Biochemist: The target is a putative addiction module antidote protein from Chloroflexota, possibly just one domain of it.

Its sequence is: MELKKFDVIDFLDSDEALVEYLNAALAENDPKYFAKALGNVARAKGMSSVSEVSGVGRQSLYRALSEEGNPRIDTLFKILEALNVRLAVTASG

The starting 65-residue minibinder is: QPSAPELVDLVVRENPGISEDEAVEIVAQIVIENNPGKFSPSDKRILVKLIRFKYRKTRAEIAAQ

This is the structural model for those sequences.
């Protein structure tokens, strides 16, 4: 039996799964990891569609959501809106 | 090719008395071992959470029938 190579996008087949994934990534408390996770979600939705809806240029989107990315907070909010998600704050604790 | 929830069910069937969380960990480990060098520690924690989520969702859908 030959197993398929893993891609997290295969798990992201519903809005509920996307939200679960992003919340799990946020819990890692690592900005670069979260940017990468947003990149995986954007890939699942389609990078061209996310670029068009967010108004963030495609090249800028790839850079912002890379392992090296550190997007400005206004860029982050445009991307989140394009993904139809919002951040919520909970107490750490 | 079996889905992650199907693999969890197989592990439970083959190991009577195993907990859901133990079965999820076994399935996660199988995925990790079949993808060497692909998983950071954060990726491994996320994988476990995703497999658990998908399995519980599948179980809840069946129970609602």
């Amino acid at each position: 039996m030959e197993l398929k190579k893993f891609d997290v996008i295969d798990f992201l087949d519903s809005d509920e799964a996307l939200v679960e994934y992003l919340n799990a990534a946020l819990a890692e408390n690592d900005p670069k990891y979260f940017a990468k996770a947003l990149g995986n979600v954007a890939r699942a939705k389609g990078m061209s569609s996310v670029s068009e809806v967010s108004g963030v240029g495609r090249q800028s989107l790839y850079r912002a959501l890379s392992e090296e990315g550190n997007p400005r907070i206004d860029t982050l909010f445009k991307i989140l809106e394009a993904l139809n998600v919002r951040l919520a704050v909970t107490a750490s604790g | 090719q079996p889905s992650a929830p199907e693999l969890v069910d197989l592990v439970v069937r083959e190991n009577p008395g195993i907990s859901e969380d133990e079965a999820v960990e076994i399935v996660a480990q199988i995925v990790i071992e079949n993808n060497p060098g692909k998983f950071s520690p954060s990726d491994k924690r996320i994988l476990v959470k995703l497999i658990r989520f998908k399995y519980r969702k599948t179980r809840a859908e069946i129970a609602a029938q």

Where does it sit?

Structural biologist: It covers the target's N-terminal stretch and the helices that follow, where Phe6, Phe11, Tyr21 and Tyr33 lie among acidic residues. The binder's third helix supplies much of the contact. All structures and outcomes here are computed predictions about the interface, not measurements. Each candidate is compared with the parent, the best design so far, and only improvements are carried forward.

Biochemist: What does I46M+L50K+K57G do?

Structural biologist: Predicted affinity falls sharply, and the binder cannot be placed reliably. In the parent's third helix, Ile46 and Leu50 rest on target aromatics, while Lys57 pairs with target Glu16. A charge beside target Phe11 and Tyr21 is plausibly costly, but the three effects cannot be separated.

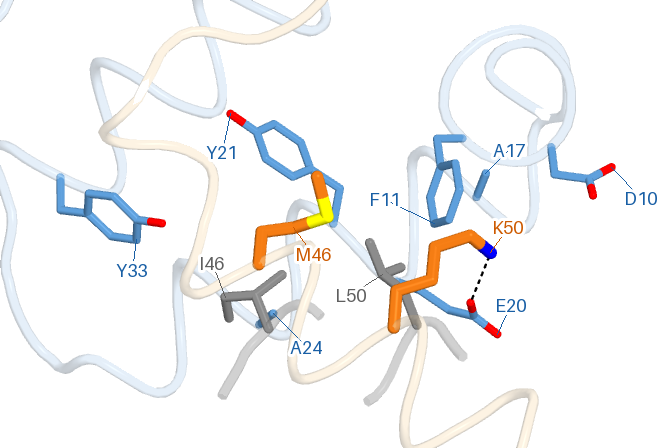
I46M+L50K near target Phe11, Tyr21 and Tyr33, with old side chains gray, new ones orange and target residues blue. Here and below, any dashes link polar atoms that lie close in one sampled model; the text goes by what most predictions agree on, which may be fewer bonds.

Biochemist: And S40N?

Structural biologist: It brings a large decrease in predicted affinity. Either loop residue only grazes target Tyr33, yet binder Phe39 and Leu47 lose their hold on target Phe6. Serine may help shape the turn into helix 3.

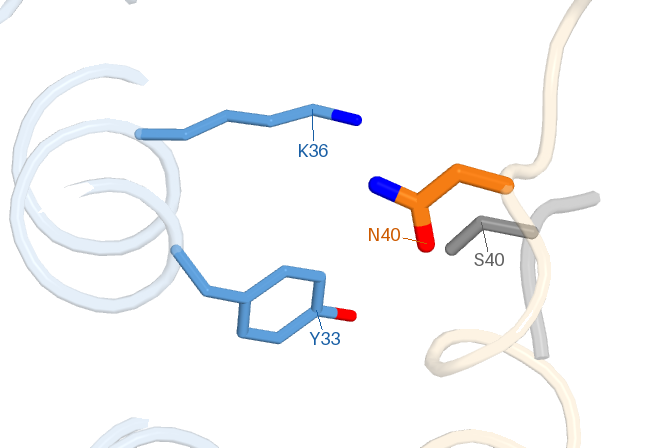
S40N beside target Tyr33 and Lys36.

Biochemist: How does Q1N+K38L fare?

Structural biologist: Predicted affinity rises, making this the parent. Binder Lys38 sits near the like charge of target Lys5, whereas leucine packs against target Phe6. Position 1 stays peripheral, so trading repulsion for nonpolar contact is the likelier cause, though neither mutation is tested alone.

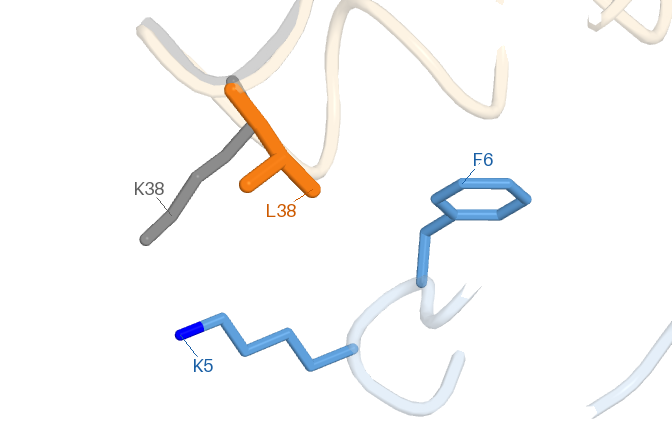
K38L with target Lys5 and Phe6.

Biochemist: What about I46V?

Structural biologist: Predicted affinity increases, and the mutation is kept. Valine still meets target Tyr21, Ala24 and Tyr33, giving up only Ala25. The smaller branched side chain may fit more comfortably, although the contacts alone don't explain the gain.

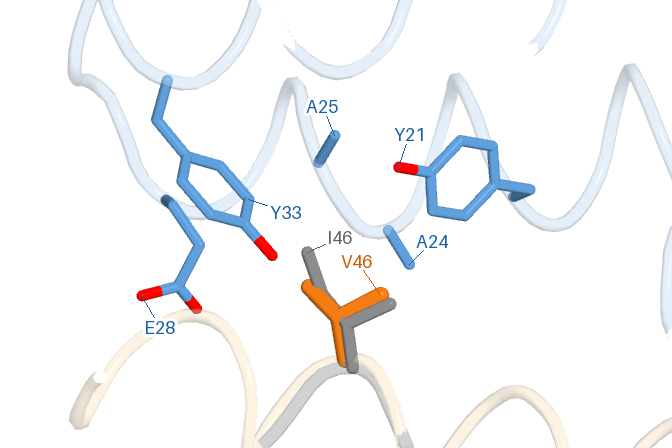
I46V among target Tyr21, Ala24, Ala25 and Tyr33.

Biochemist: What happens with S3T?

Structural biologist: Predicted affinity holds about level, so the parent stays. Neither serine nor threonine in this N-terminal loop makes lasting contact with the target.

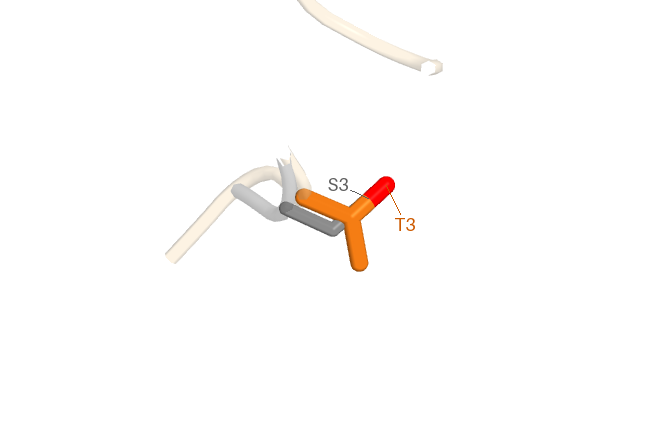
S3T, with no target residue close enough to draw.

Biochemist: And R45H+K49N, in helix 3?

Structural biologist: Predicted affinity falls steeply. Binder Arg45 gives up its salt bridge to target Glu28, and Lys49 its packing against target Ala24. Binder Ser42 also loses its hydrogen bond to that glutamate. The shorter, largely uncharged replacements probably suit this acidic edge poorly.

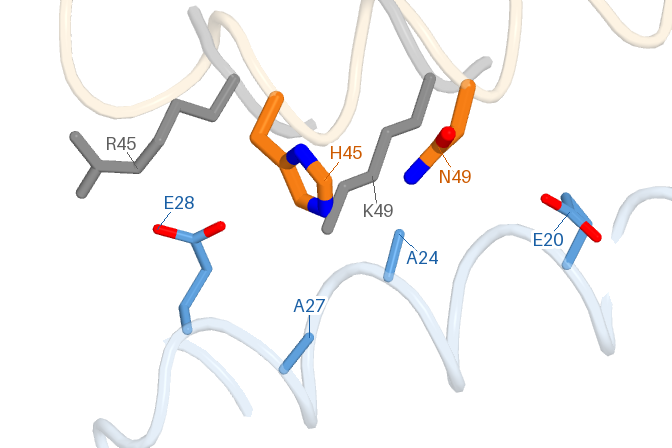
R45H+K49N facing target Glu20, Ala24 and Glu28.

Biochemist: What comes of D43I?

Structural biologist: A large fall in predicted affinity. Early in helix 3, binder Asp43 hydrogen-bonds to target Tyr33, which an isoleucine side chain cannot do. Binder Phe39 also leaves target Phe6, suggesting the disturbance spreads into the preceding loop.

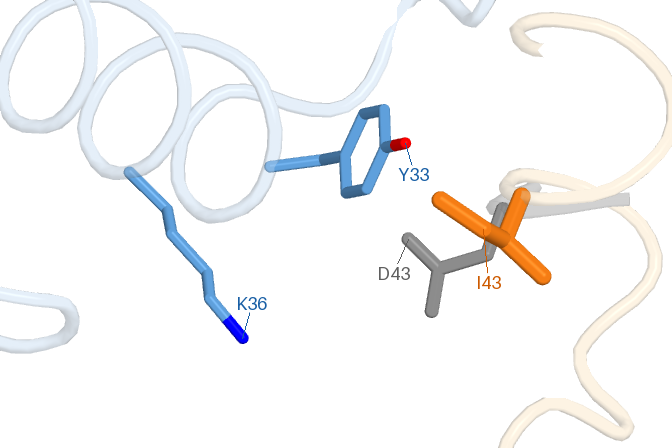
D43I near target Tyr33 and Lys36.

Biochemist: How about I51M+F53K?

Structural biologist: Predicted affinity decreases greatly. Methionine preserves the contact with target Phe11, but where binder Phe53 lies across target Glu16, Ala17 and Glu20, lysine retains only Glu20. Binder Leu38 also slips off target Phe6. The ring's broad surface may matter more than a complementary charge, though methionine could share the blame.

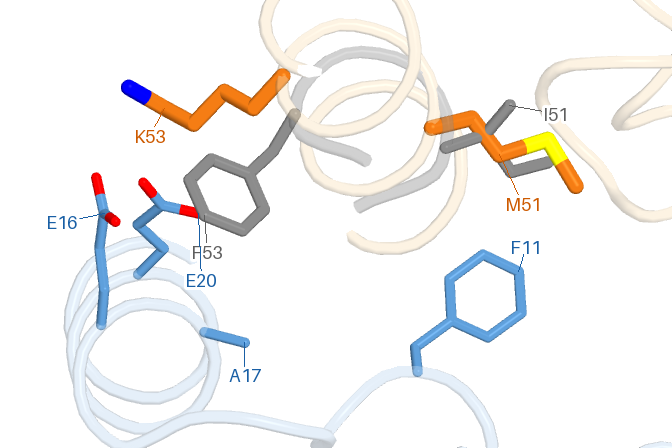
I51M+F53K with target Phe11, Glu16, Ala17 and Glu20.

Biochemist: And I30L, in helix 2?

Structural biologist: There is little change in predicted affinity. Both isomers merely brush target Leu3, and the parent keeps isoleucine.

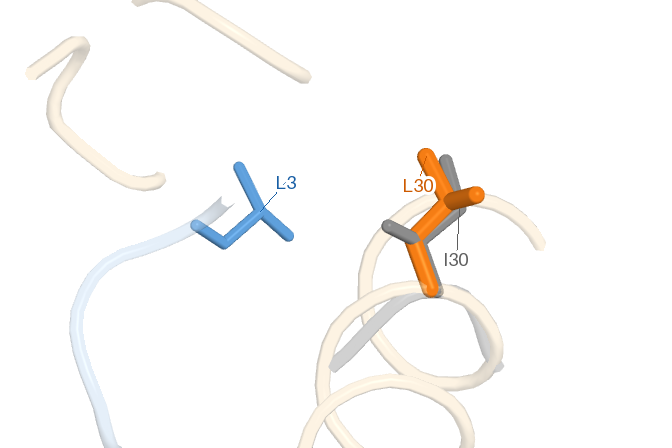
I30L beside target Leu3.

Biochemist: What does S3T+V8T+P41E do?

Structural biologist: Predicted affinity rises substantially, and this candidate becomes the parent. Binder Thr3 now rests against target Lys4 and Asp10, and binder Asn1 lies along target Glu2, Leu3 and Lys4. Meanwhile, the salt bridge from binder Lys54 to target Asp13 disappears. The binder's new Thr8 and Glu41 make no consistent target contact. Since S3T alone changes little, one or both may act indirectly, helping the N-terminus settle against the target.

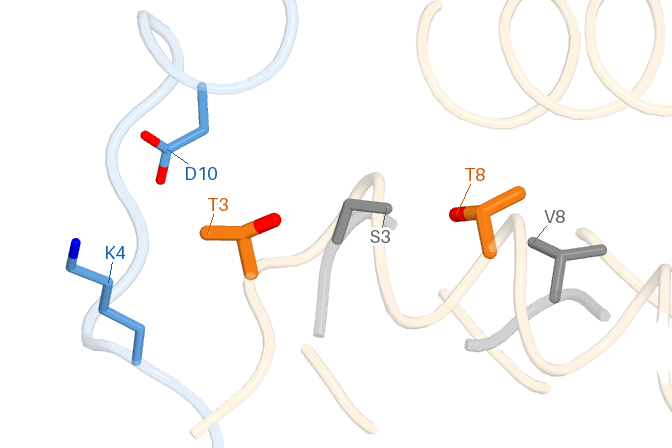
S3T+V8T near target Lys4 and Asp10, with the old binder overlaid on the new pose.

Biochemist: What about I30F?

Structural biologist: Predicted affinity falls markedly. In this parent, Ile30 packs against target Leu3, as does its replacement. However, binder Asn1 loses target Glu2 and Leu3, and binder Pro2 loses a backbone hydrogen bond to target Lys4. The bulkier ring may crowd out the binder's N-terminus.

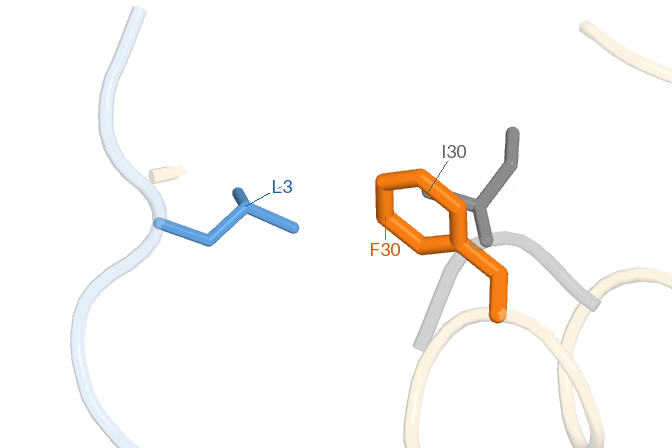
I30F beside target Leu3.

Biochemist: And K57Q?

Structural biologist: Predicted affinity is essentially unchanged, and the parent stands. By now binder Lys57 only skims target Ser14, as does glutamine, so its charge seems dispensable.

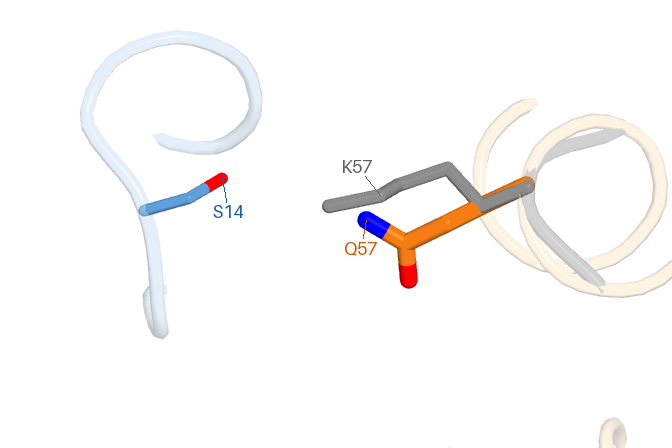
K57Q near target Ser14.

Biochemist: How does N1W+P5Y+L38V fare?

Structural biologist: The decrease in predicted affinity is large. Tryptophan reaches target Phe11 but loses Glu2. Tyrosine forfeits proline's packing against target Asp10 and Phe11, valine no longer reaches target Phe6, and the backbone bond from binder Pro2 goes too. Any of these losses could contribute.

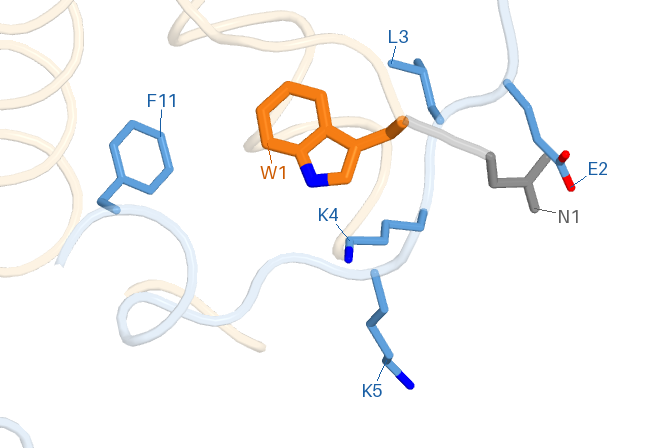
N1W with target Glu2, Leu3, Lys4 and Phe11.

Biochemist: What happens with L47K?

Structural biologist: Predicted affinity decreases sharply. From helix 3, binder Leu47 spans target Phe6 and Phe11. Lysine keeps only Phe6, and binder Leu38 loses that ring. A charged group is probably unwelcome in this nonpolar cluster.

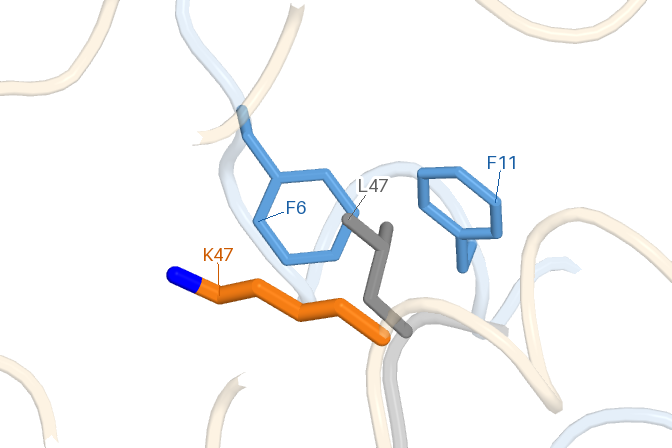
L47K with target Phe6 and Phe11.

Biochemist: And N35H+F39G, in the loop before helix 3?

Structural biologist: Predicted affinity falls a long way. Histidine touches target Phe6 and Asp7 but lacks asparagine's hydrogen bond to the Phe6 backbone. Glycine removes a ring that packs against the same residue and may loosen the loop. The binder's N-terminus also sheds contacts.

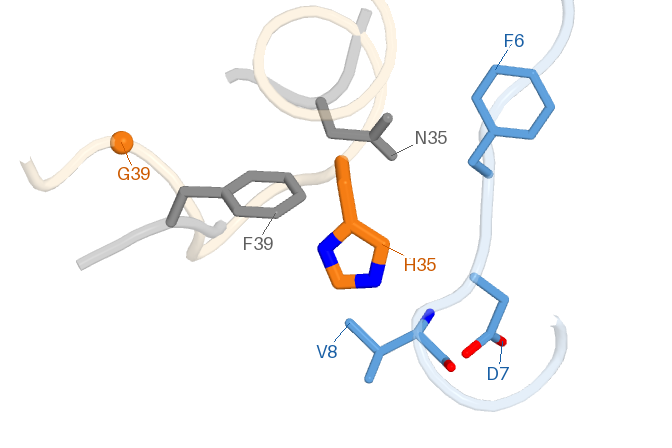
N35H+F39G near target Phe6, Asp7 and Val8, with the old binder overlaid on the new pose.

Biochemist: What does K49L+I51K give?

Structural biologist: A steep decrease in predicted affinity, with no trustworthy model of the complex. In the parent, Lys49 lies against target Ala24, and Ile51 only grazes target Phe11. Lysine at position 51 might disturb the binder's own core, but that is conjecture.

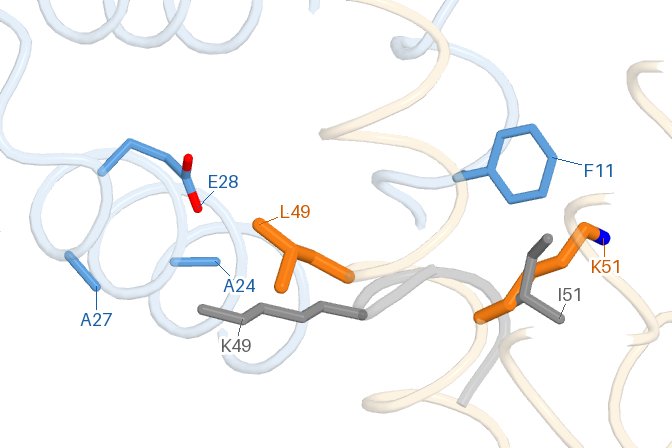
K49L+I51K near target Phe11, Ala24 and Glu28.

Biochemist: How about S40V?

Structural biologist: Predicted affinity falls heavily. Contact with target Tyr33 stays marginal, while binder Asn1 loses packing and Pro2 its backbone bond. With both asparagine and valine disfavored, serine probably has a structural role, perhaps capping helix 3.

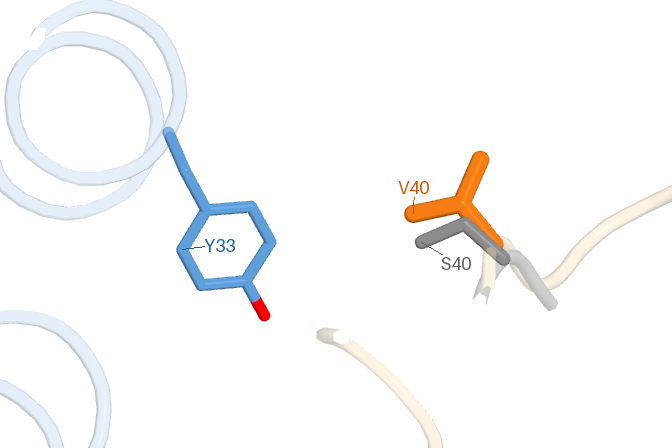
S40V beside target Tyr33.

Biochemist: And N1L?

Structural biologist: Predicted affinity hardly moves, so asparagine stays. Leucine covers the same target residues, Glu2, Leu3 and Lys4. A new hydrogen bond from binder Asn34 to the backbone of target Met1 brings no evident benefit.

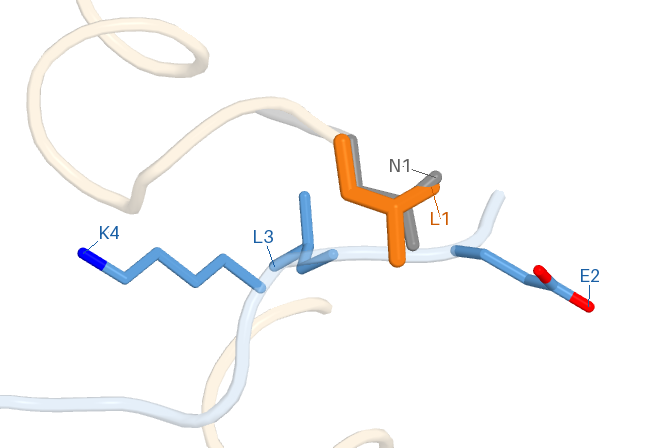
N1L along target Glu2, Leu3 and Lys4.

Biochemist: Which design is best overall?

Structural biologist: The one carrying Q1N+S3T+V8T+K38L+P41E+I46V. Its predicted affinity is far above the starting design's, and its interface is modelled with confidence.

Its sequence is: NPTAPELTDLVVRENPGISEDEAVEIVAQIVIENNPGLFSESDKRVLVKLIRFKYRKTRAEIAAQ

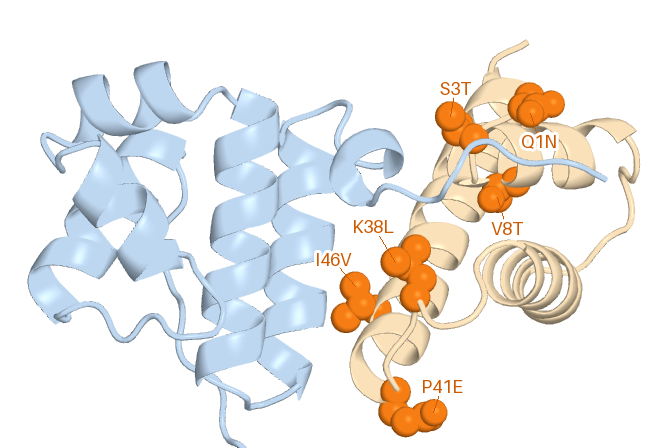
The final complex, with the target pale blue, the binder pale orange and side chains that differ from the start as orange spheres.

Biochemist: So what does this target want from a binder?

Structural biologist: The predictions favor nonpolar cover for its aromatics: binder Leu38, Phe39 and Leu47 around target Phe6, Leu50 against target Phe11 and Tyr21, and a compact Val46 by target Tyr21 and Tyr33. Binder Phe53 adds a broad face along the target helix.

Around that core, they favor specific polar partners: binder Asn35 for the target's Phe6 backbone, Asp43 for target Tyr33, and Ser42 and Arg45 for target Glu28. They also favor serine at binder position 40, and an N-terminus lying along the target's own, with Pro2 bonded through its backbone and Thr3 and Pro5 packed. Several of these preferences rest on combined mutations, so individual contributions remain uncertain.

Binder positions 1 and 57 tolerate some variation. The changes to avoid, according to the predictions, are lysine in the nonpolar cluster, aromatic bulk at position 30, and replacements that strip away those polar partners.